The target is a CN hydrolase domain-containing protein from Bacillota, and the sequence used here may be just one domain of it.

Target sequence: MFYVHLNSVWGGHKVKAGIQMCREIRFPEQWRHLAVHGAEVIFYLTNVKGEDNFPVWNSHLISRAAENQRFIISSNIAASEQGCSSMAVSPKGNILTELPAGEEAVQKVVIDLTEVSDWYLSQSRMDLM

The starting design, an 82-residue minibinder: DDFDDFDFDFDDDFDDDDDGNTLVVVIARPKEGDDGYAYAYFKPPNDKDKPDGTAVELHDGKVKVYDDKDEVRSALKRILKR

Structure prediction before any mutation:
Amino acid sequence: MFYVHLNSVWGGHKVKAGIQMCREIRFPEQWRHLAVHGAEVIFYLTNVKGEDNFPVWNSHLISRAAENQRFIISSNIAASEQGCSSMAVSPKGNILTELPAGEEAVQKVVIDLTEVSDWYLSQSRMDLM
Amino acid sequence: DDFDDFDFDFDDDFDDDDDGNTLVVVIARPKEGDDGYAYAYFKPPNDKDKPDGTAVELHDGKVKVYDDKDEVRSALKRILKR
């Protein structure tokens, strides 16, 4: 599991981001671990094809964002048979942007980090005692 | 300046009362056979020719992170030329 600090050019503010790739989408405990340790954004970087994967992988990405109340930024290859979307997902599970399949694309997305919440995390830890 | 030819204009992505909780992210979907990547950047920069940010790439099955300003600029130029 990887963490990076995203430096800010304004005021020296740093953002903690987690990184997950490829098969790590199958292990929700790793994404929770990143969130518990302060990640506000989690990048998912992959190279996966297979239309049969698409509804499953996209469901995972949406759930990883919503269940941890964190932003998810995913990037996958430009293939007509993508196995998941390149997209940004909010802490509420909303898809903020989704890049078209099949061709290279670049998109800016502006995210508001105040949407990140520790509410779900605080509930889960009480249950583990 | 070569760097200026390929910069994103980040000034339009922030309003006047931004308190540093806004993140601008670049999502890029590479063509088949290439690695995935993303870039995160906070606005406004103290110096427009010295952006401060982090680039993250999947390269040969490994994550590469760039947080030196010259490396981030090089990664961004590579991303934007594609």

The site centers on the target strand from Ala105 to Asp112, the neighboring hydrophobic surface around Phe43, Ile73 and Met87, and the surrounding loops. The binder's first strand pairs with that target strand through backbone hydrogen bonds. All structures and binding effects described here are computed, not measured. Each variant is made from the best design so far, the current lead, and compared with it.

Problem: What does R29Q, in the binder's first strand, do?

Solution: It is predicted to boost binding and becomes the current lead. Arg29 lies along the target's loops, hydrogen bonding to the backbone of Leu99, Pro100 and Glu103. The shorter Gln29 gives up the Leu99 bond but adds bonds to the target's Gln82 and Ser86, suggesting that a neutral amide suits this polar niche.

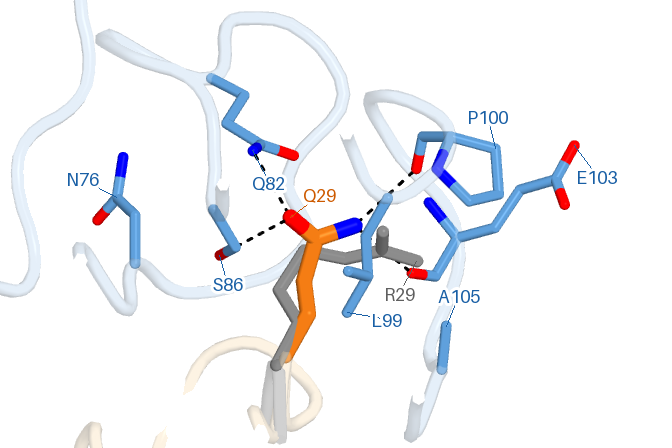
R29Q near the target's Gln82, Ser86 and Glu103, with the old side chain gray, the new one orange and target residues blue. Throughout, dashed lines are the polar contacts of just the one model drawn; the text goes by what most predictions agree on, which may be fewer bonds.

Problem: How does the loop substitution G36D fare?

Solution: The predicted effect is neutral, so the lead stands. Gly36 only grazes the target, and Asp36 finds no lasting partner. The binder loses Tyr37's backbone bond to the target's Ser75 but gains hydrogen bonds elsewhere, which may compensate.

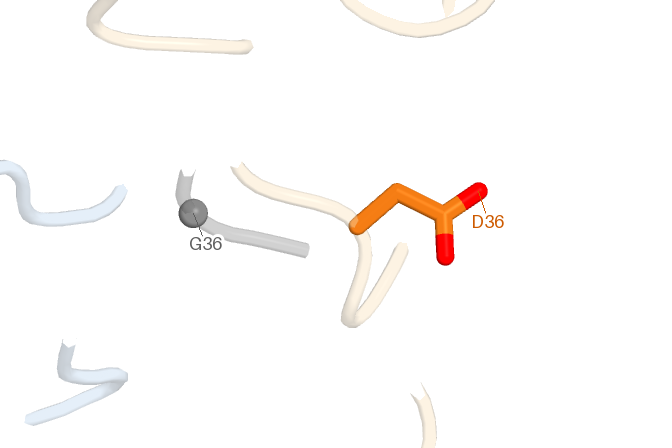
G36D, with the old binder laid onto the new pose and no target residue close enough to draw.

Problem: What happens when V26E and I27W, in the first strand, join G36D?

Solution: This variant is predicted to weaken binding and is dropped. Glu26 trades the target's Lys108 for Val106, Trp27 reaches beyond isoleucine's hydrophobic patch to Thr97 and Val109, and Asp36 bonds to Asn47. The binder also loses contact with the target's Phe43. Tryptophan may be too bulky, but no single substitution can be blamed.

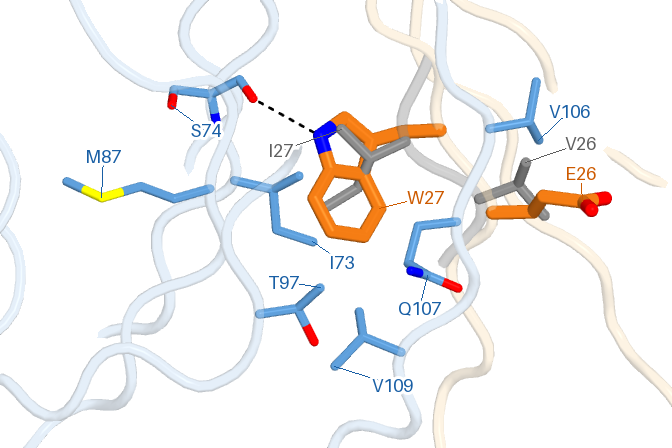
I27W and V26E near the target's Ile73, Met87, Thr97 and Val106.

Problem: What follows from Q29K?

Solution: It is inferior by the score and is set aside. Lys29 still bonds to the backbone of the target's Pro100 and Glu103, but not to Gln82 or Ser86. Lysine only donates hydrogen bonds, whereas glutamine also accepts them, which may matter here.

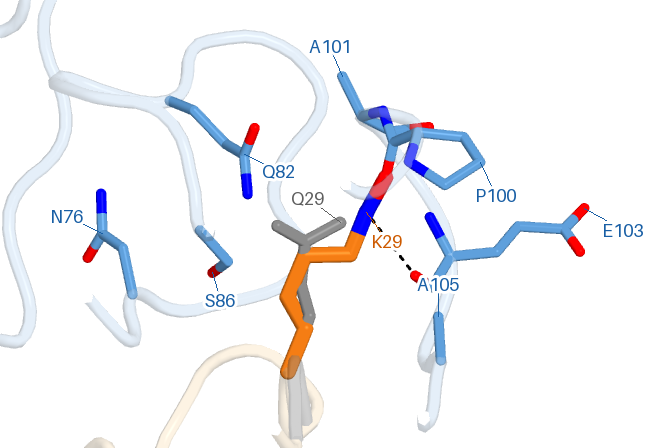
Q29K beside the target's Gln82, Ser86, Pro100 and Glu103.

Problem: Does D11N, which removes a charge from a binder loop, matter?

Solution: Predicted binding is essentially unchanged, and Asp11 stays. Neither side chain holds a contact with the target, so the charge probably has little to act on.

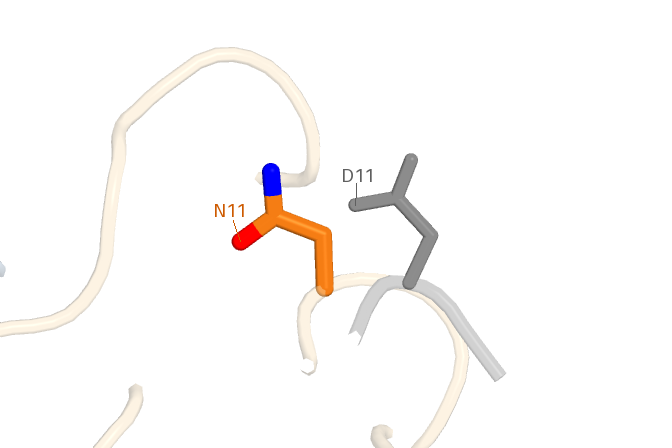
D11N, with no target residue near enough to be shown.

Problem: What is the effect of L23R in the first strand?

Solution: It is about level by the score and is not adopted. Leu23 rests against the target's Leu6 and Leu113. Arg23 leaves Leu6, lies along Val15, Ile111 and Leu113, and bonds to the His13 backbone. Its long aliphatic stem plausibly stands in for leucine.

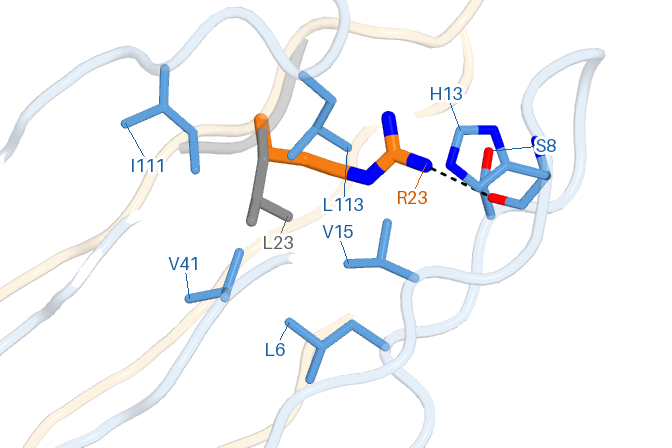
L23R among the target's Leu6, His13, Val15 and Leu113.

Problem: And L23V at the same position?

Solution: The predicted effect is negligible, so Leu23 remains. Val23 no longer reaches the target's Leu6 but touches Ile111 and Leu113. Leucine, arginine and valine all keep the backbone pairing with Ile111, which may count for more than the side chain.

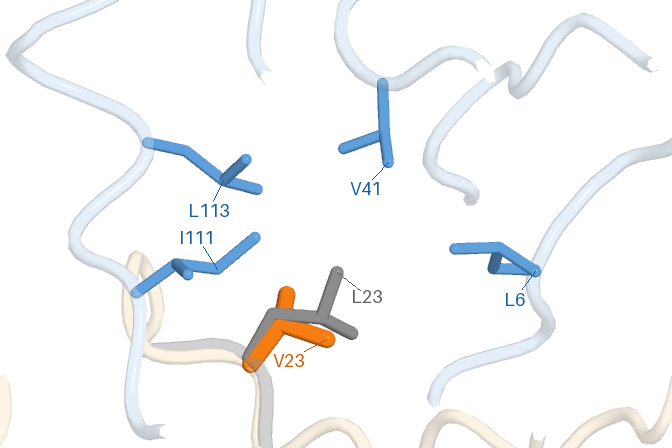
L23V near the target's Leu6, Ile111 and Leu113.

Problem: How does the binder respond to Q29F?

Solution: This substitution is predicted to diminish binding greatly and is rejected. The complex cannot be modelled reliably, so the new contacts are unknown. A rigid ring cannot replace glutamine's side-chain hydrogen bonds and may not fit between the target's loops.

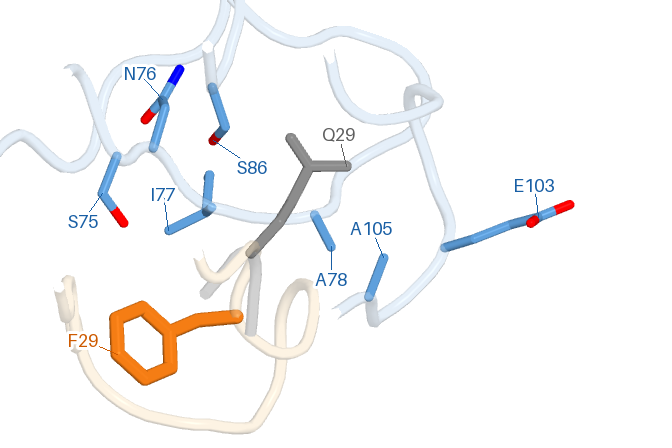
Q29F with the target's Asn76, Ser86 and Glu103.

Problem: What does V63I do in the binder's fourth strand?

Solution: It leaves predicted binding about the same, and Val63 is kept. Valine touches the target's Ile19, while isoleucine also reaches Phe2 and Met21. Either hydrophobic side chain seems adequate.

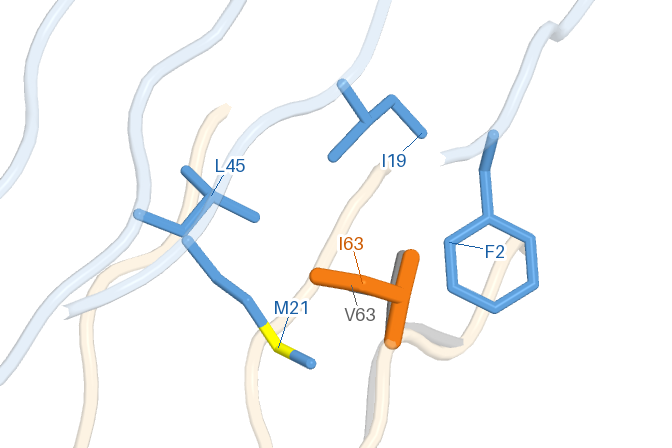
V63I against the target's Phe2, Ile19 and Met21.

Problem: What comes of removing a loop side chain with K43G?

Solution: The variant roughly ties with the current lead, which stays. Lys43 and Gly43 both merely brush the target's Trp10, so there is probably little to lose, even though the binder's Pro45 slips off that ring.

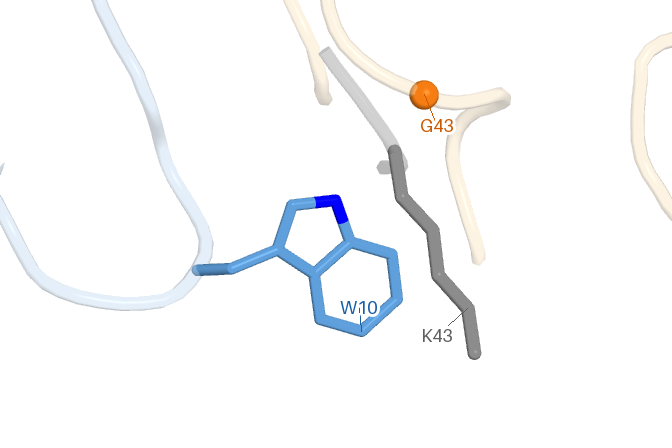
K43G next to the target's Trp10.

Problem: How does Q29M compare with the current lead?

Solution: The predicted effect is negative, and Gln29 stays. Met29 fills much the same space and keeps the backbone pairing with the target's Ala105, but loses the bonds to Gln82, Ser86, Pro100 and Glu103. Filling this niche is apparently not enough without its polar interactions.

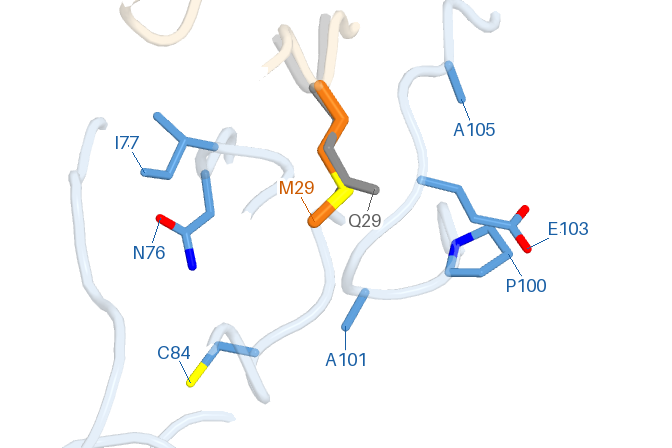
Q29M near the target's Asn76, Pro100, Ala101 and Glu103.

Problem: What does the loop substitution G36E bring?

Solution: It makes no clear difference to predicted binding and is not kept. Unlike glycine, Glu36 leans on the target's Asn47. As with aspartate, the binder loses Tyr37's bond to the target's Ser75 and gains bonds elsewhere, perhaps an even trade.

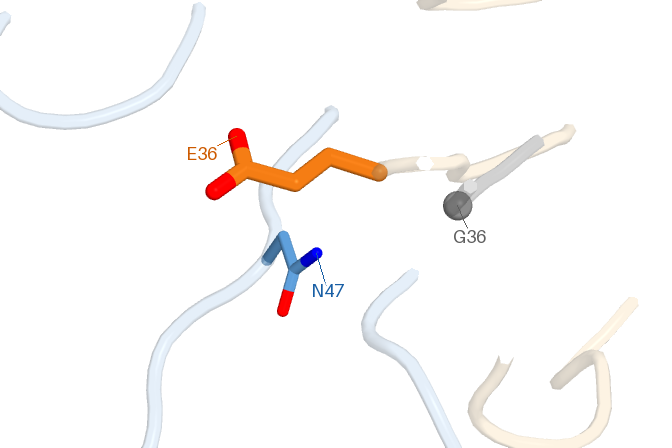
G36E by the target's Asn47, with the old binder superimposed on the new pose.

Problem: What about P30L, just past the first strand?

Solution: The predicted effect is neutral, and Pro30 remains. Leu30 loses proline's contact with the target's Ile77 but preserves the backbone bond to Ala78, which may be the more useful interaction.

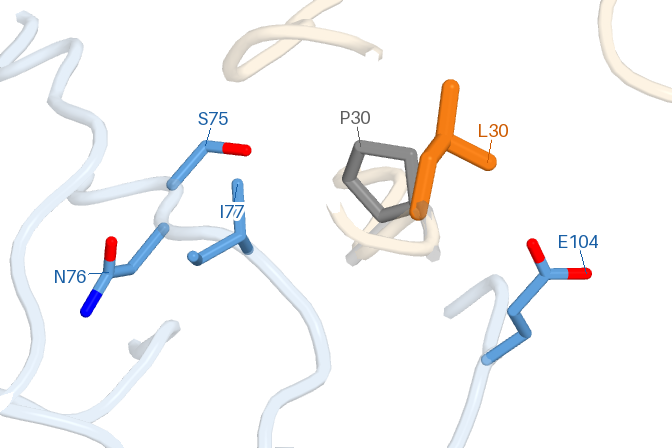
P30L near the target's Asn76, Ile77 and Glu104.

Problem: How do D13E in a loop and L23Y and V25L in the first strand act together?

Solution: They are predicted to weaken binding and are discarded. Glu13 keeps the salt bridge to the target's Lys108, Tyr23 swaps Leu6 for Val15, and Leu25 adds Val109 to its contacts with Ile73 and Ile111. Elsewhere the binder loses its hold on the target's Ser8, Phe43 and Thr46. Larger side chains may push it out of place, though their individual effects cannot be separated.

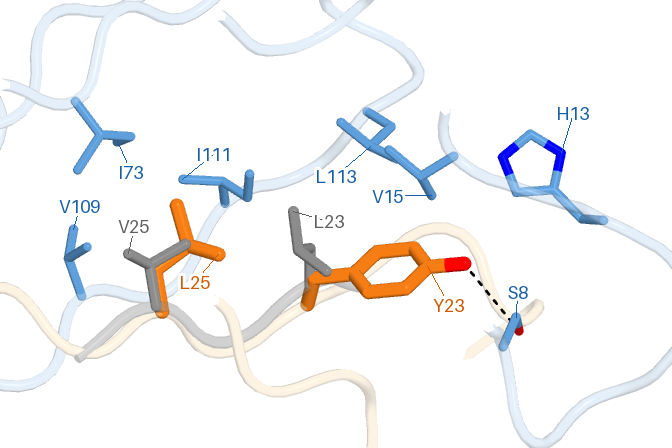
L23Y and V25L near the target's Val15, Ile73, Val109 and Ile111.

Problem: What does I27A do in the first strand?

Solution: It is predicted to diminish binding, so Ile27 is retained. Ala27 still pairs with the backbone of the target's Gln107 but cannot reach Ile73, Met87, Ala88 or Leu99. Leaving that hydrophobic patch unfilled is the likely cost.

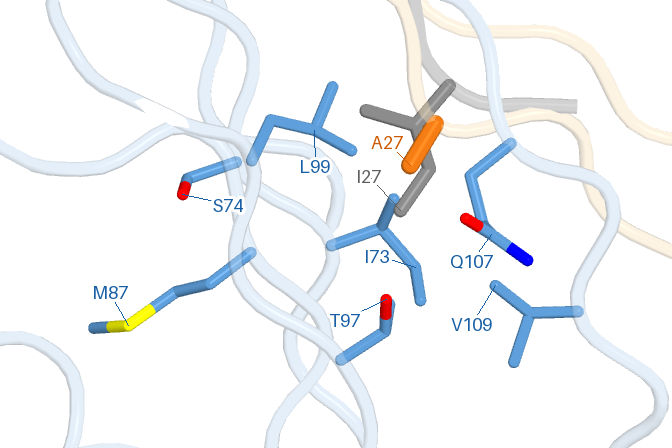
I27A facing the target's Ile73, Met87 and Leu99.

Problem: What does Y37A do in the second strand?

Solution: It is predicted to strengthen binding and becomes the current lead. Tyr37 and Ala37 make the same backbone hydrogen bond to the target's Ser75, so their contacts do not explain the gain. Removing the ring might let the adjacent binder loop settle differently.

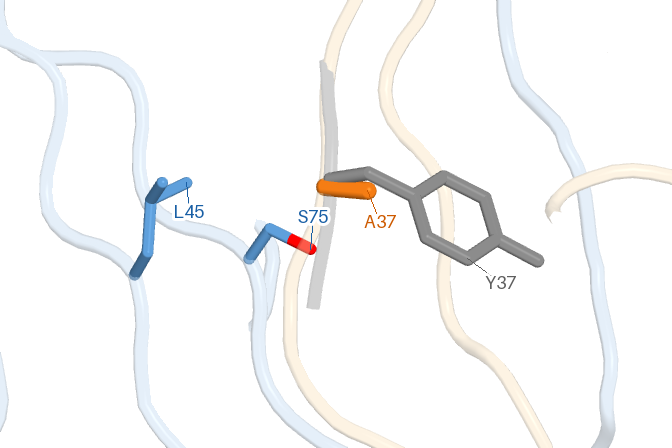
Y37A near the target's Leu45 and Ser75.

Problem: How does G36D fare with Ala37 beside it?

Solution: This time the predicted effect is negative, and Gly36 stays. In this lead, glycine forms a backbone hydrogen bond with the target's Thr46. Asp36 touches Asn47 instead, and the binder's Asp35 and Ala37 lose their bonds to the target's Asn47 and Ser75. The once neutral substitution probably costs more because the loop now has more to lose.

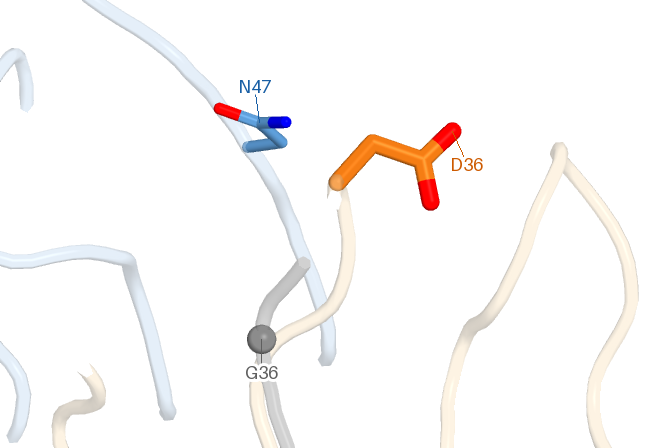
G36D beside the target's Asn47, with the old binder overlaid on the new pose.

Problem: What results from D19A in a loop, T22K in the first strand and V56L in the third?

Solution: The variant is superior by the score and becomes the current lead. Position 19 makes no lasting contact either way. Thr22 hardly meets the target, whereas Lys22 lies against Val110 and Asp112, where a positive charge may be welcome. Leu56 keeps the target's Phe43 but leaves Ile19 and Leu45, and the binder's Asp13 loses its salt bridge to Lys108. Credit belongs to the combination, as none is tested alone.

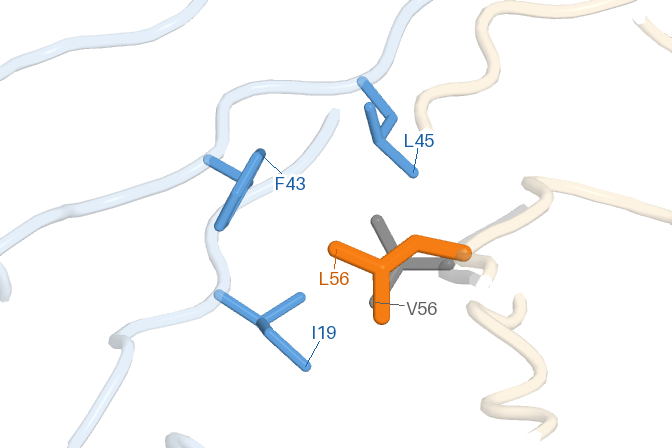
V56L near the target's Ile19, Phe43 and Leu45.

Problem: What is the effect of P44S in a binder loop?

Solution: Predicted binding hardly changes, and Pro44 is kept. Ser44 gains a contact with the target's Trp10 that proline lacks, while the binder's Asp9 loses its backbone bond to the target's Lys108. These changes may cancel.

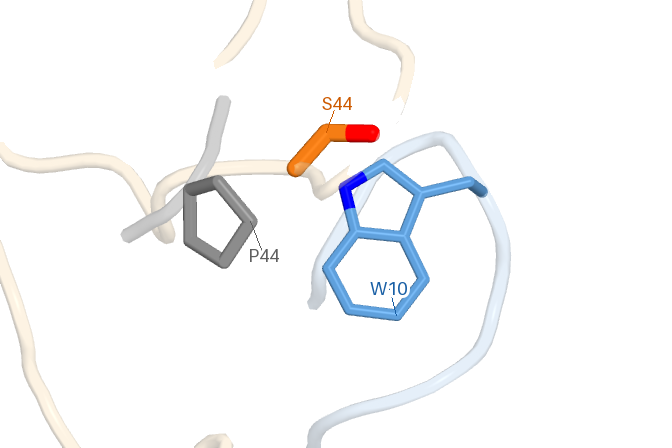
P44S beside the target's Trp10.

The best design overall carries D19A, T22K, R29Q, Y37A and V56L, and is predicted to bind far better than the starting design.

Final sequence: DDFDDFDFDFDDDFDDDDAGNKLVVVIAQPKEGDDGAAYAYFKPPNDKDKPDGTALELHDGKVKVYDDKDEVRSALKRILKR

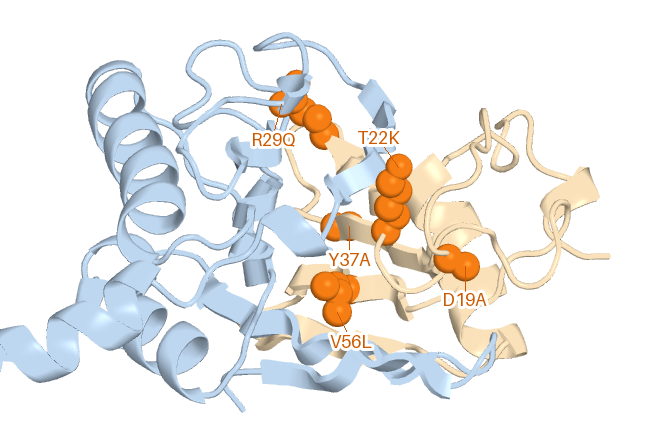
The final complex, with the target pale blue, the binder pale orange and side chains that differ from the start as orange spheres.

The predictions favor a binder strand that pairs with the target from Ala105 to Ile111 and carries two distinct kinds of side chain. Binder position 27 needs a hydrophobic residue such as isoleucine to cover the target's Ile73, Met87 and Leu99. Position 29 does best with glutamine, which hydrogen bonds to the target's Gln82, Ser86 and nearby backbone. The binder's Val25, Phe42, Leu58 and Val63 supply further hydrophobic contact.

Small residues are favored at binder positions 36 and 37, where glycine and alanine bond through their backbones to the target's Thr46 and Ser75. Lys22, Leu56 and Ala19 are supported only as a set, while positions 11, 23, 30, 43, 44 and 63 tolerate the single substitutions tried. The predictions argue against arginine, lysine, methionine and especially phenylalanine at 29, alanine at 27, and aspartate at 36 once Ala37 is present. They also suggest caution about adding bulk to the first strand, although that evidence comes mainly from combined substitutions.